Biochemist: The target is an SMI1/KNR4 family protein from Acinetobacter, with this sequence: MVESKVQAIRYDSGSVSLDVINEFEEKFKIKFPNSFIKLISMHNGVKFVNNKFNYLDDESQDNESSISFCSFGKVDTTKIDDFQDYDVYGDEKIISFGLNGGGDYIAFDYRKNPTTDEPLVVIMYHDDFIEENFRSKMRVVKVADTFDEFLKLLHH

The starting minibinder is: MKYDRLIELLKQYEETSEKYNEAHKMLAEGEGDPEDAILAAAVLKAKLKDYEIFIEKEIKRIAQ

Structure prediction before any mutation:
């Protein structure tokens, strides 16, 4: 029997209905990955024990960050709706789903394919903006090709 | 309209300020995970600072 690796959960806000998640998808006109929906519906606002990940940034430097997942539904301090601020991010097709301890956003990037259910996973740095057409946009760095690949990156 | 972006930035600032106050209220009342409240407050405070900068830039742009 092949034993699958199970990510240990430090905390979650319990389950949340698929209807609540679907309402968000319709409001923002995106589709979440099925694996994300399955995870969050059972473990809303999940915090893993192994919550760190490494990635190569756009300047070819190794980086380490962490993720704390946003929650859906009821009033909550990390409610996902509260971190979808278009003017702060500068791009309307990037949907935050997590935060790190430094205040950066971990997000799904739908810009190349707005109808995909397998968006890129990116990080946006809260204090690193680029100027474009008289607007400030957060610097966006790719972390993983899919949510499933992102989950494989998680470590202690 | 000439002022549409400024009005939206001010609305976003007000909404962000309300969420910041709510995060502190939830922490003080012991609702939910305190780590979530602390994290949210830090991010929202950073957003408030960013909106102040964006509002100032937009006022200068309109005045040109």
């Amino acid at each position: 029997m092949v034993e699958s690796k199970v990510q240990a959960i430090r905390y979650d806000s319990g389950s949340v209905s698929l209807d609540v998640i679907n309402e968000f998808e319709e409001k923002f006109k995106i589709k979440f990955p099925n694996s994300f929906i399955k995870l969050i519906s059972m473990h809303n606002g999940v915090k893993f024990v192994n919550n760190k990940f490494n990635y190569l940034d756009d300047e070819s430097q190794d980086n380490e960050s962490s993720i704390s997942f946003c929650s859906f539904g009821k009033v909550d301090t990390t409610k996902i709706d509260d971190f979808q601020d278009y003017d702060v991010y500068g791009d309307e097709k990037i949907i935050s789903f997590g935060l790190n301890g430094g205040g950066d956003y971990i997000a799904f990037d739908y810009r190349k394919n707005p109808t995909t259910d397998e968006p890129l996973v990116v990080i946006m740095y809260h204090d690193d903006f680029i100027e474009e057409n008289f607007r400030s946009k957060m610097r966006v760095v790719k972390v993983a090709d899919t949510f499933d690949e992102f989950l494989k990156l998680l470590h202690h | 309209m000439k002022y549409d972006r400024l009005i939206e930035l001010l609305k976003q600032y007000e909404e962000t300020s309300e969420k910041y106050n709510e995060a502190h209220k939830m922490l003080a009342e012991g609702e939910g995970d305190p780590e979530d409240a602390i994290l949210a407050a830090a991010v929202l405070k950073a957003k408030l600072k960013d909106y102040e900068i964006f509002i100032e830039k937009e006022i200068k742009r309109i005045a040109q």

Structural biologist: All structures and effects on binding here are computed, not measured.

Biochemist: What does the first step, Y51A/F54T, do?

Structural biologist: It is predicted to impair binding, so the starting design stays. Binder Tyr51 hydrogen-bonds to target Asp85 and touches Val88, while binder Phe54 rests against target Phe129 and Ser136. Without these rings, the binder cannot be placed reliably, suggesting that at least one helps seat it.

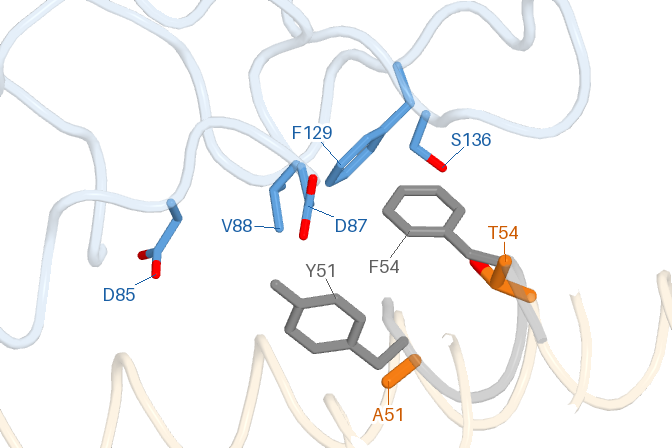
Y51A/F54T is shown near target Asp85, Val88 and Phe129, with old side chains gray, new ones orange and target residues blue. In every panel, a dashed line is a polar contact in that particular model; the description keeps to bonds found in a majority of the models.

Biochemist: What about R5V/A40I?

Structural biologist: The pair is predicted to be neutral and is not kept. Binder Ile40 extends alanine's contact with target Thr77 to Thr78 and Phe83, but binder Arg5's salt bridge to target Asp87 goes, as do backbone hydrogen bonds to Thr77. Gains and losses may cancel.

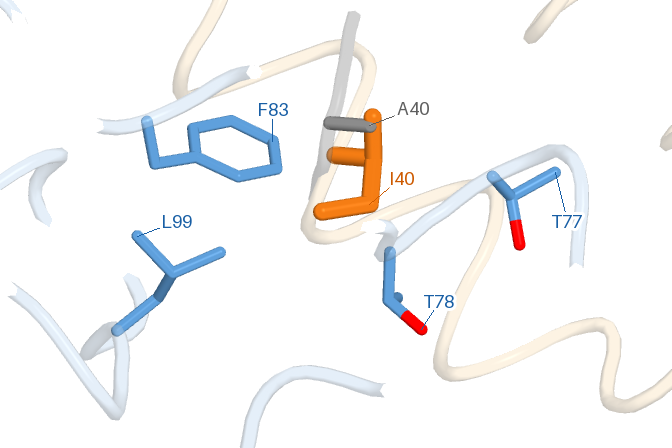
A40I is shown with target Thr77, Thr78 and Phe83.

Biochemist: And R5H alone?

Structural biologist: It comes out level in the prediction, so binder Arg5 stays. Histidine makes no lasting contact. Arginine pairs with target Asp87 but also lies against positively charged Arg135, which may offset the attraction.

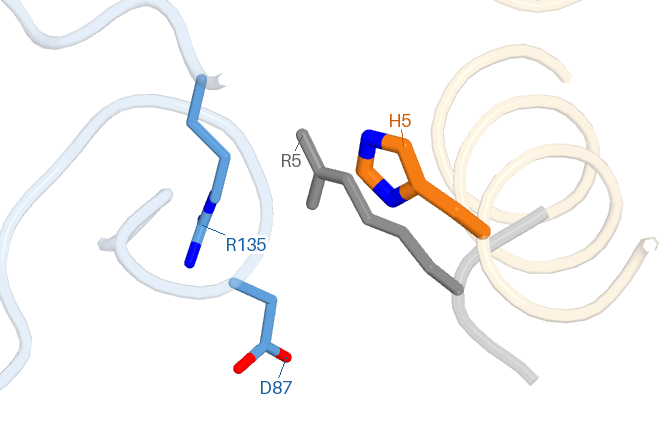
R5H appears beside target Asp87 and Arg135.

Biochemist: How does K19I/M26L fare, in the first helix?

Structural biologist: Predicted binding is about the same, and neither mutation is kept. Binder Ile19 still touches target Asp82 but cannot form lysine's salt bridge. Binder Leu26 spreads methionine's contact with target Thr77 to Val75 and Asp76, perhaps compensating.

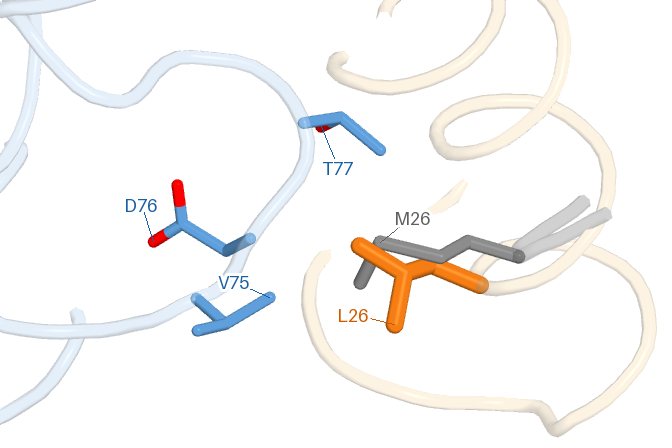
M26L is shown with target Val75, Asp76 and Thr77.

Biochemist: And D36T/V43T, in the second helix?

Structural biologist: This is expected to be a stronger binder, and becomes the best design so far. Binder Asp36 forms a salt bridge with target Lys47 but sits near negatively charged Asp76. Threonine hydrogen-bonds to that lysine and fits against target Asp76 and Thr78, plausibly relieving repulsion. Binder Thr43, like valine, contacts target Phe83, Leu99 and Tyr105. Neither mutation can take sole credit.

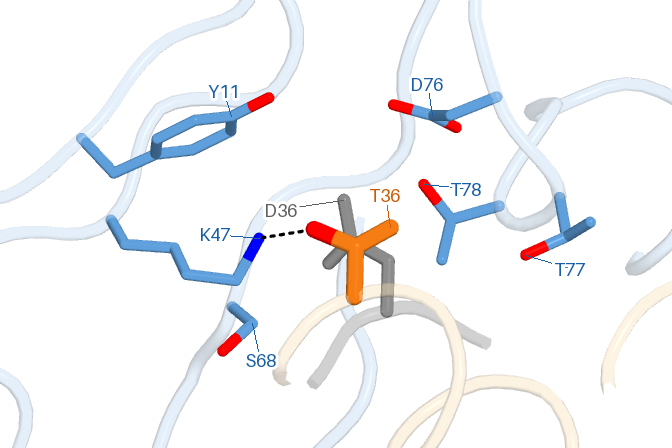
D36T is shown among target Lys47, Asp76 and Thr78.

Biochemist: What happens with A42V on top of those?

Structural biologist: It is predicted to be beneficial and is carried forward. Alanine at binder position 42 only grazes target Gly101, while valine brushes Gly102 and Gly103 too. It may fill space over these glycines, though such light contacts explain little.

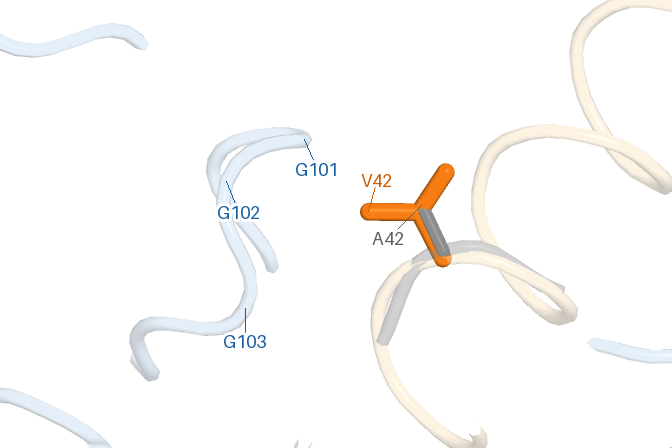
A42V appears beside target Gly101, Gly102 and Gly103.

Biochemist: And A37N?

Structural biologist: It comes out ahead in the prediction and joins the design. Binder Ala37 hardly reaches target Thr77, whereas asparagine's amide hydrogen-bonds to this polar loop residue, the likely source of the gain.

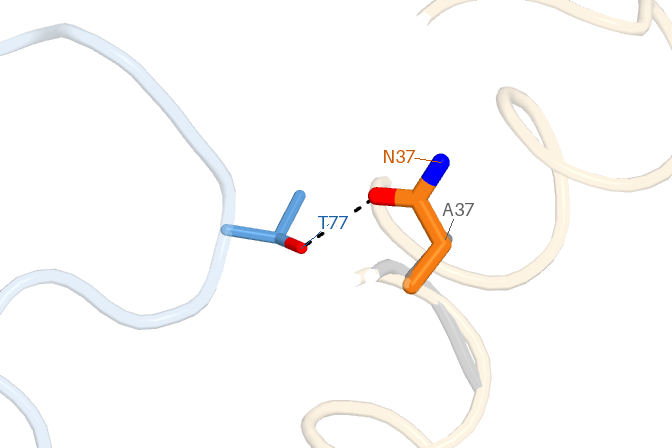
A37N is shown with target Thr77.

Biochemist: What does D33N do, in the binder's loop?

Structural biologist: It is predicted to be neutral, so binder Asp33 stays. Asparagine still leans on target Tyr11 but gives up the salt bridge to target Lys47, suggesting that this charge pair adds little.

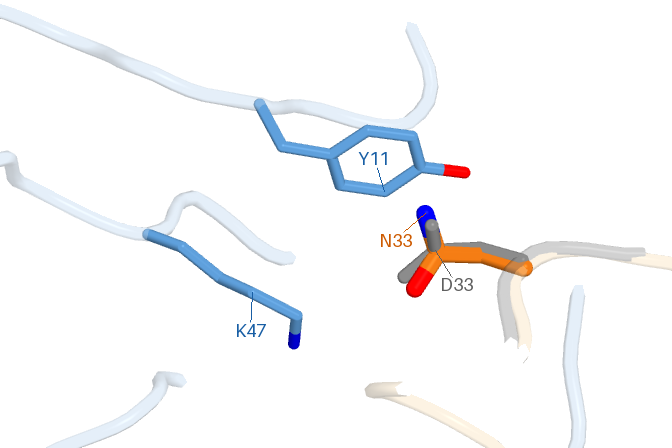
D33N appears with target Tyr11 and Lys47.

Biochemist: What about the binder's own lysines, with K47L/K57L?

Structural biologist: That variant is far less likely to bind, by the model, and is dropped. Binder Lys47 hydrogen-bonds to the backbone of target Asp82, and binder Lys57 pairs with target Glu131. Leucine side chains can do neither, but with no dependable placement for the variant, the cause is unresolved.

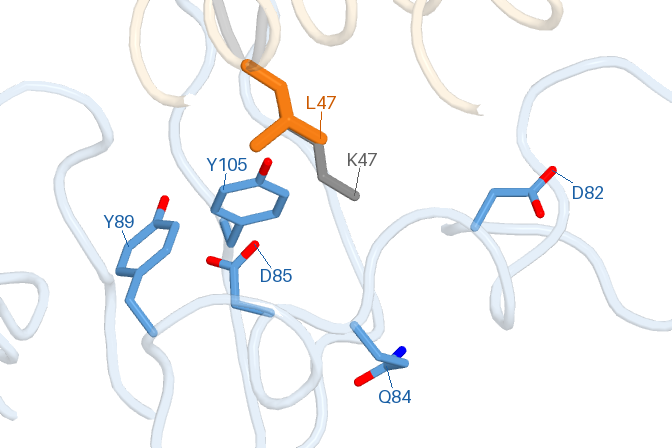
K47L is overlaid on the earlier design's pose, near target Asp82, Asp85 and Tyr89.

Biochemist: And L39I/K47I?

Structural biologist: It comes out behind in the prediction and is not kept. Binder position 39 retains target Leu99 while trading Thr78 for Ser68. Binder Ile47 meets target Phe83, Tyr89 and Tyr105 but loses the hydrogen bond to Asp82. Both steps removing this lysine suffer, hinting that hydrophobic contact cannot replace its polar one.

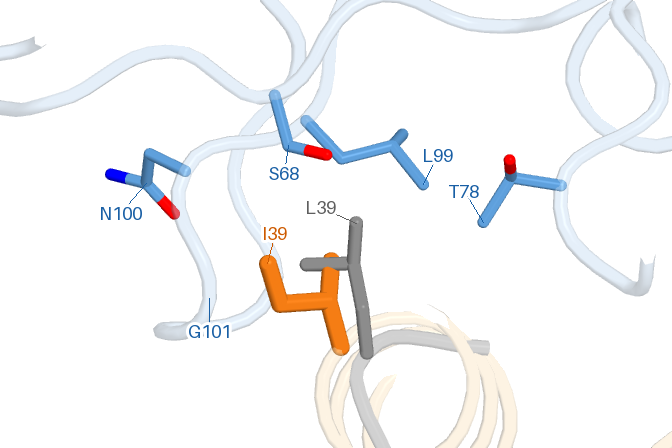
L39I is shown with target Ser68, Thr78 and Leu99.

Biochemist: How does A40V/Y51Q/F54Y turn out?

Structural biologist: It is expected to be a much weaker binder and is discarded. Binder Val40 touches target Thr77 as alanine does. Binder positions 51 and 54 both lose target Val88: glutamine finds no stable partner, and tyrosine keeps only target Phe129 and Ser136. Uncovering that hydrophobic valine may be costly, though no mutation is isolated.

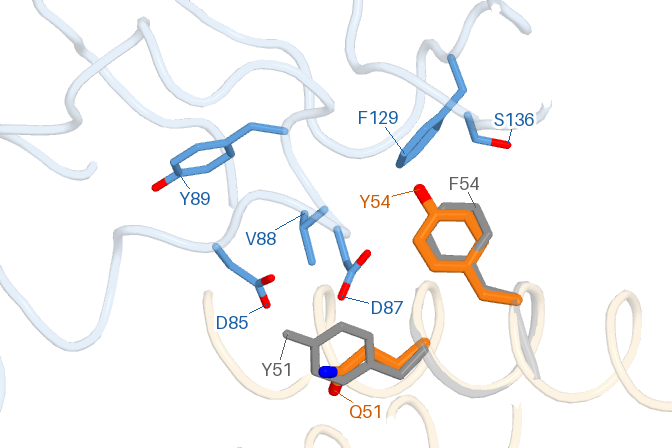
Y51Q/F54Y appears near target Val88, Phe129 and Ser136.

Biochemist: What about T36S/T43V?

Structural biologist: The pair is predicted to be deleterious, so both threonines stay. Binder Ser36 keeps the hydrogen bond to target Lys47 but loses contact with Asp76 and Thr78. Binder Val43 has the same neighbors as threonine, so the missing methyl group at 36 is the likelier cause.

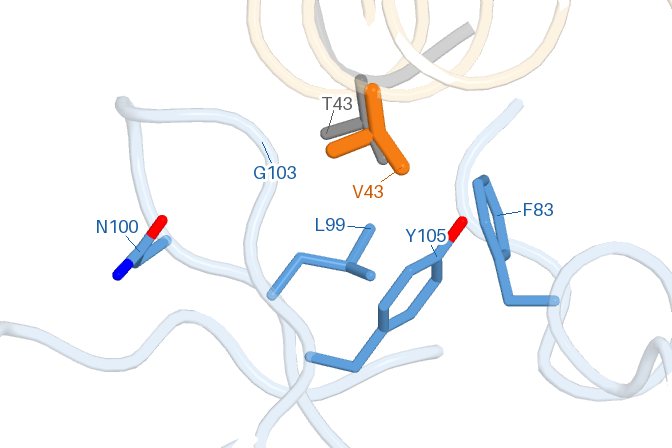
T43V is shown among target Phe83, Leu99 and Tyr105.

Biochemist: And T36E by itself?

Structural biologist: It is predicted to impair binding severely and is dropped. Glutamate forms a salt bridge with target Lys47 and a hydrogen bond to Thr78, but brings negative charge back beside Asp76. Binder Asp33 and Glu35 also lose that lysine. Repulsion and competition probably outweigh the new bonds.

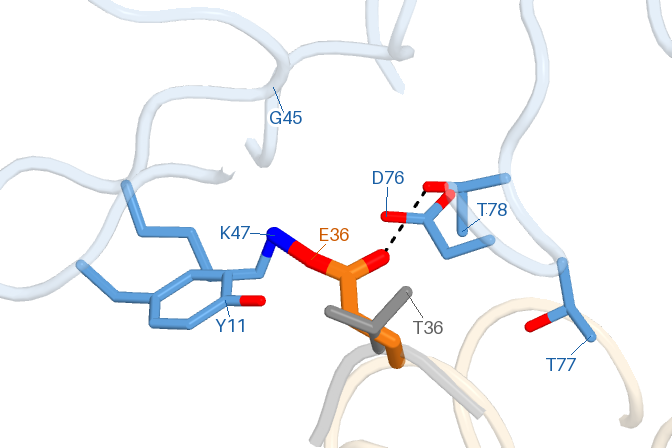
T36E appears with target Lys47, Asp76 and Thr78.

Biochemist: What does L39I/K57L give?

Structural biologist: A design more likely to bind, by the model, and the best design so far. Binder Ile39 keeps target Leu99 and exchanges Thr78 for Gly101, while binder Leu57 loses the salt bridge to target Glu131. Elsewhere, binder Leu9 and Asp50 gain target Val88 and Tyr89, respectively. The contacts don't clearly explain the gain, but it points to losing binder Lys47 as the earlier problem.

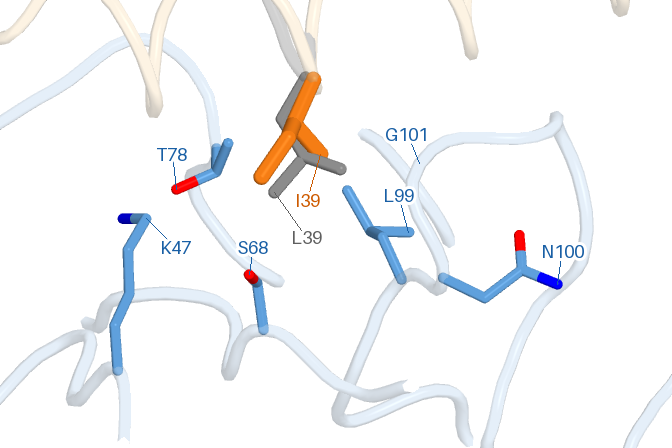
L39I is shown near target Thr78, Leu99 and Gly101.

Biochemist: And K19H/D50N/F54L?

Structural biologist: Together they are predicted to improve binding, and all are kept. Binder His19 loses lysine's salt bridge to target Asp82 but touches Asp82 and Phe83 and hydrogen-bonds to Thr77's backbone. Binder Asn50 leaves target Tyr89 and His126 for Val88, and binder Leu54 moves off target Tyr89, Phe129 and Ser136 to lie against Asp87 and Val88. Binder Arg5 and Lys47 regain salt bridges to target Asp87 and Asp85, so the benefit may be shared.

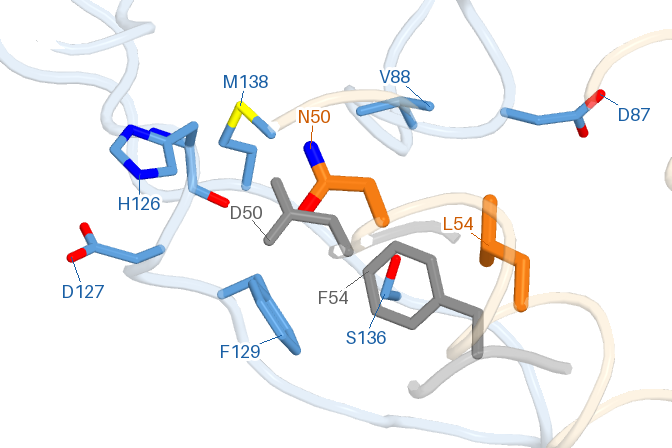
D50N/F54L is shown with target Asp87, Val88, His126 and Phe129.

Biochemist: How about A40R/N50D?

Structural biologist: It comes out far behind in the prediction and is discarded. Binder position 40 shifts from target Thr77 to Thr78, and binder His19 loses its contacts, perhaps crowded by the arginine. Binder Asp50 leaves target Val88 and hydrogen-bonds to Asp127's backbone, bringing like charges together. Either mutation could be responsible.

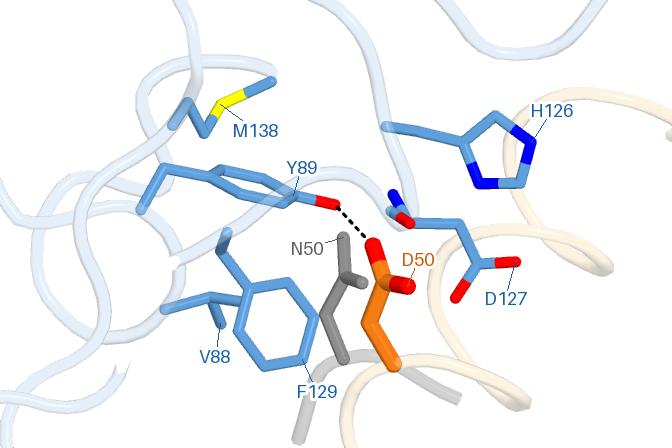
N50D appears near target Val88, Asp127 and Phe129.

Biochemist: And A40G/R61M?

Structural biologist: This step is predicted to be strongly deleterious and is not kept. Binder Met61 touches target Phe134 as arginine does. Binder Gly40 only skims target Thr77, and binder His19 loses its hydrogen bond there. Glycine removes a methyl group and tends to loosen helices, a plausible cause, though R61M may contribute.

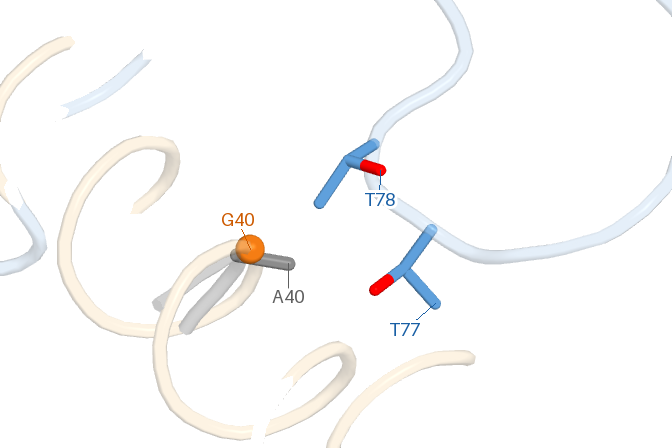
A40G is shown beside target Thr77 and Thr78.

Biochemist: Which design is best overall?

Structural biologist: The one carrying K19H/D36T/A37N/L39I/A42V/V43T/D50N/F54L/K57L. It is expected to be a much stronger binder than the start, and its interface is modelled with confidence. Its sequence is: MKYDRLIELLKQYEETSEHYNEAHKMLAEGEGDPETNIIAAVTLKAKLKNYEILIELEIKRIAQ

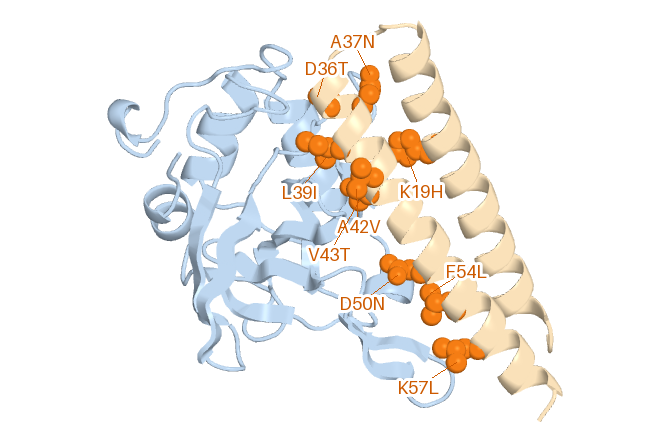
The final complex shows the target in pale blue and the binder in pale orange, with side chains that differ from the start as orange spheres.

Biochemist: So what does this target want from a binder?

Structural biologist: The predictions favor an interface carried mainly by the binder's second helix. Beside target Lys47, Asp76 and Thr77, they favor uncharged polar side chains: threonine at binder position 36 and asparagine at 37. Binder Val42 suits the target's glycines, while binder Ile39 and Thr43, each adopted with another mutation, cover target Leu99. Binder Lys47 and Tyr51 seem worth preserving for their polar bonds around target Asp85 and the ring's cover of Val88. Binder His19, Asn50 and Leu54 are favored as a group.

The predictions argue against negative charge at binder position 36 and, from combined mutations only, against hydrophobic replacements at 47, losing the ring at 51, and glycine or arginine at 40, where alanine serves and isoleucine appears tolerated. Salt bridges from binder positions 5, 33 and 57 look dispensable, so a charge pair is best judged together with its neighbors.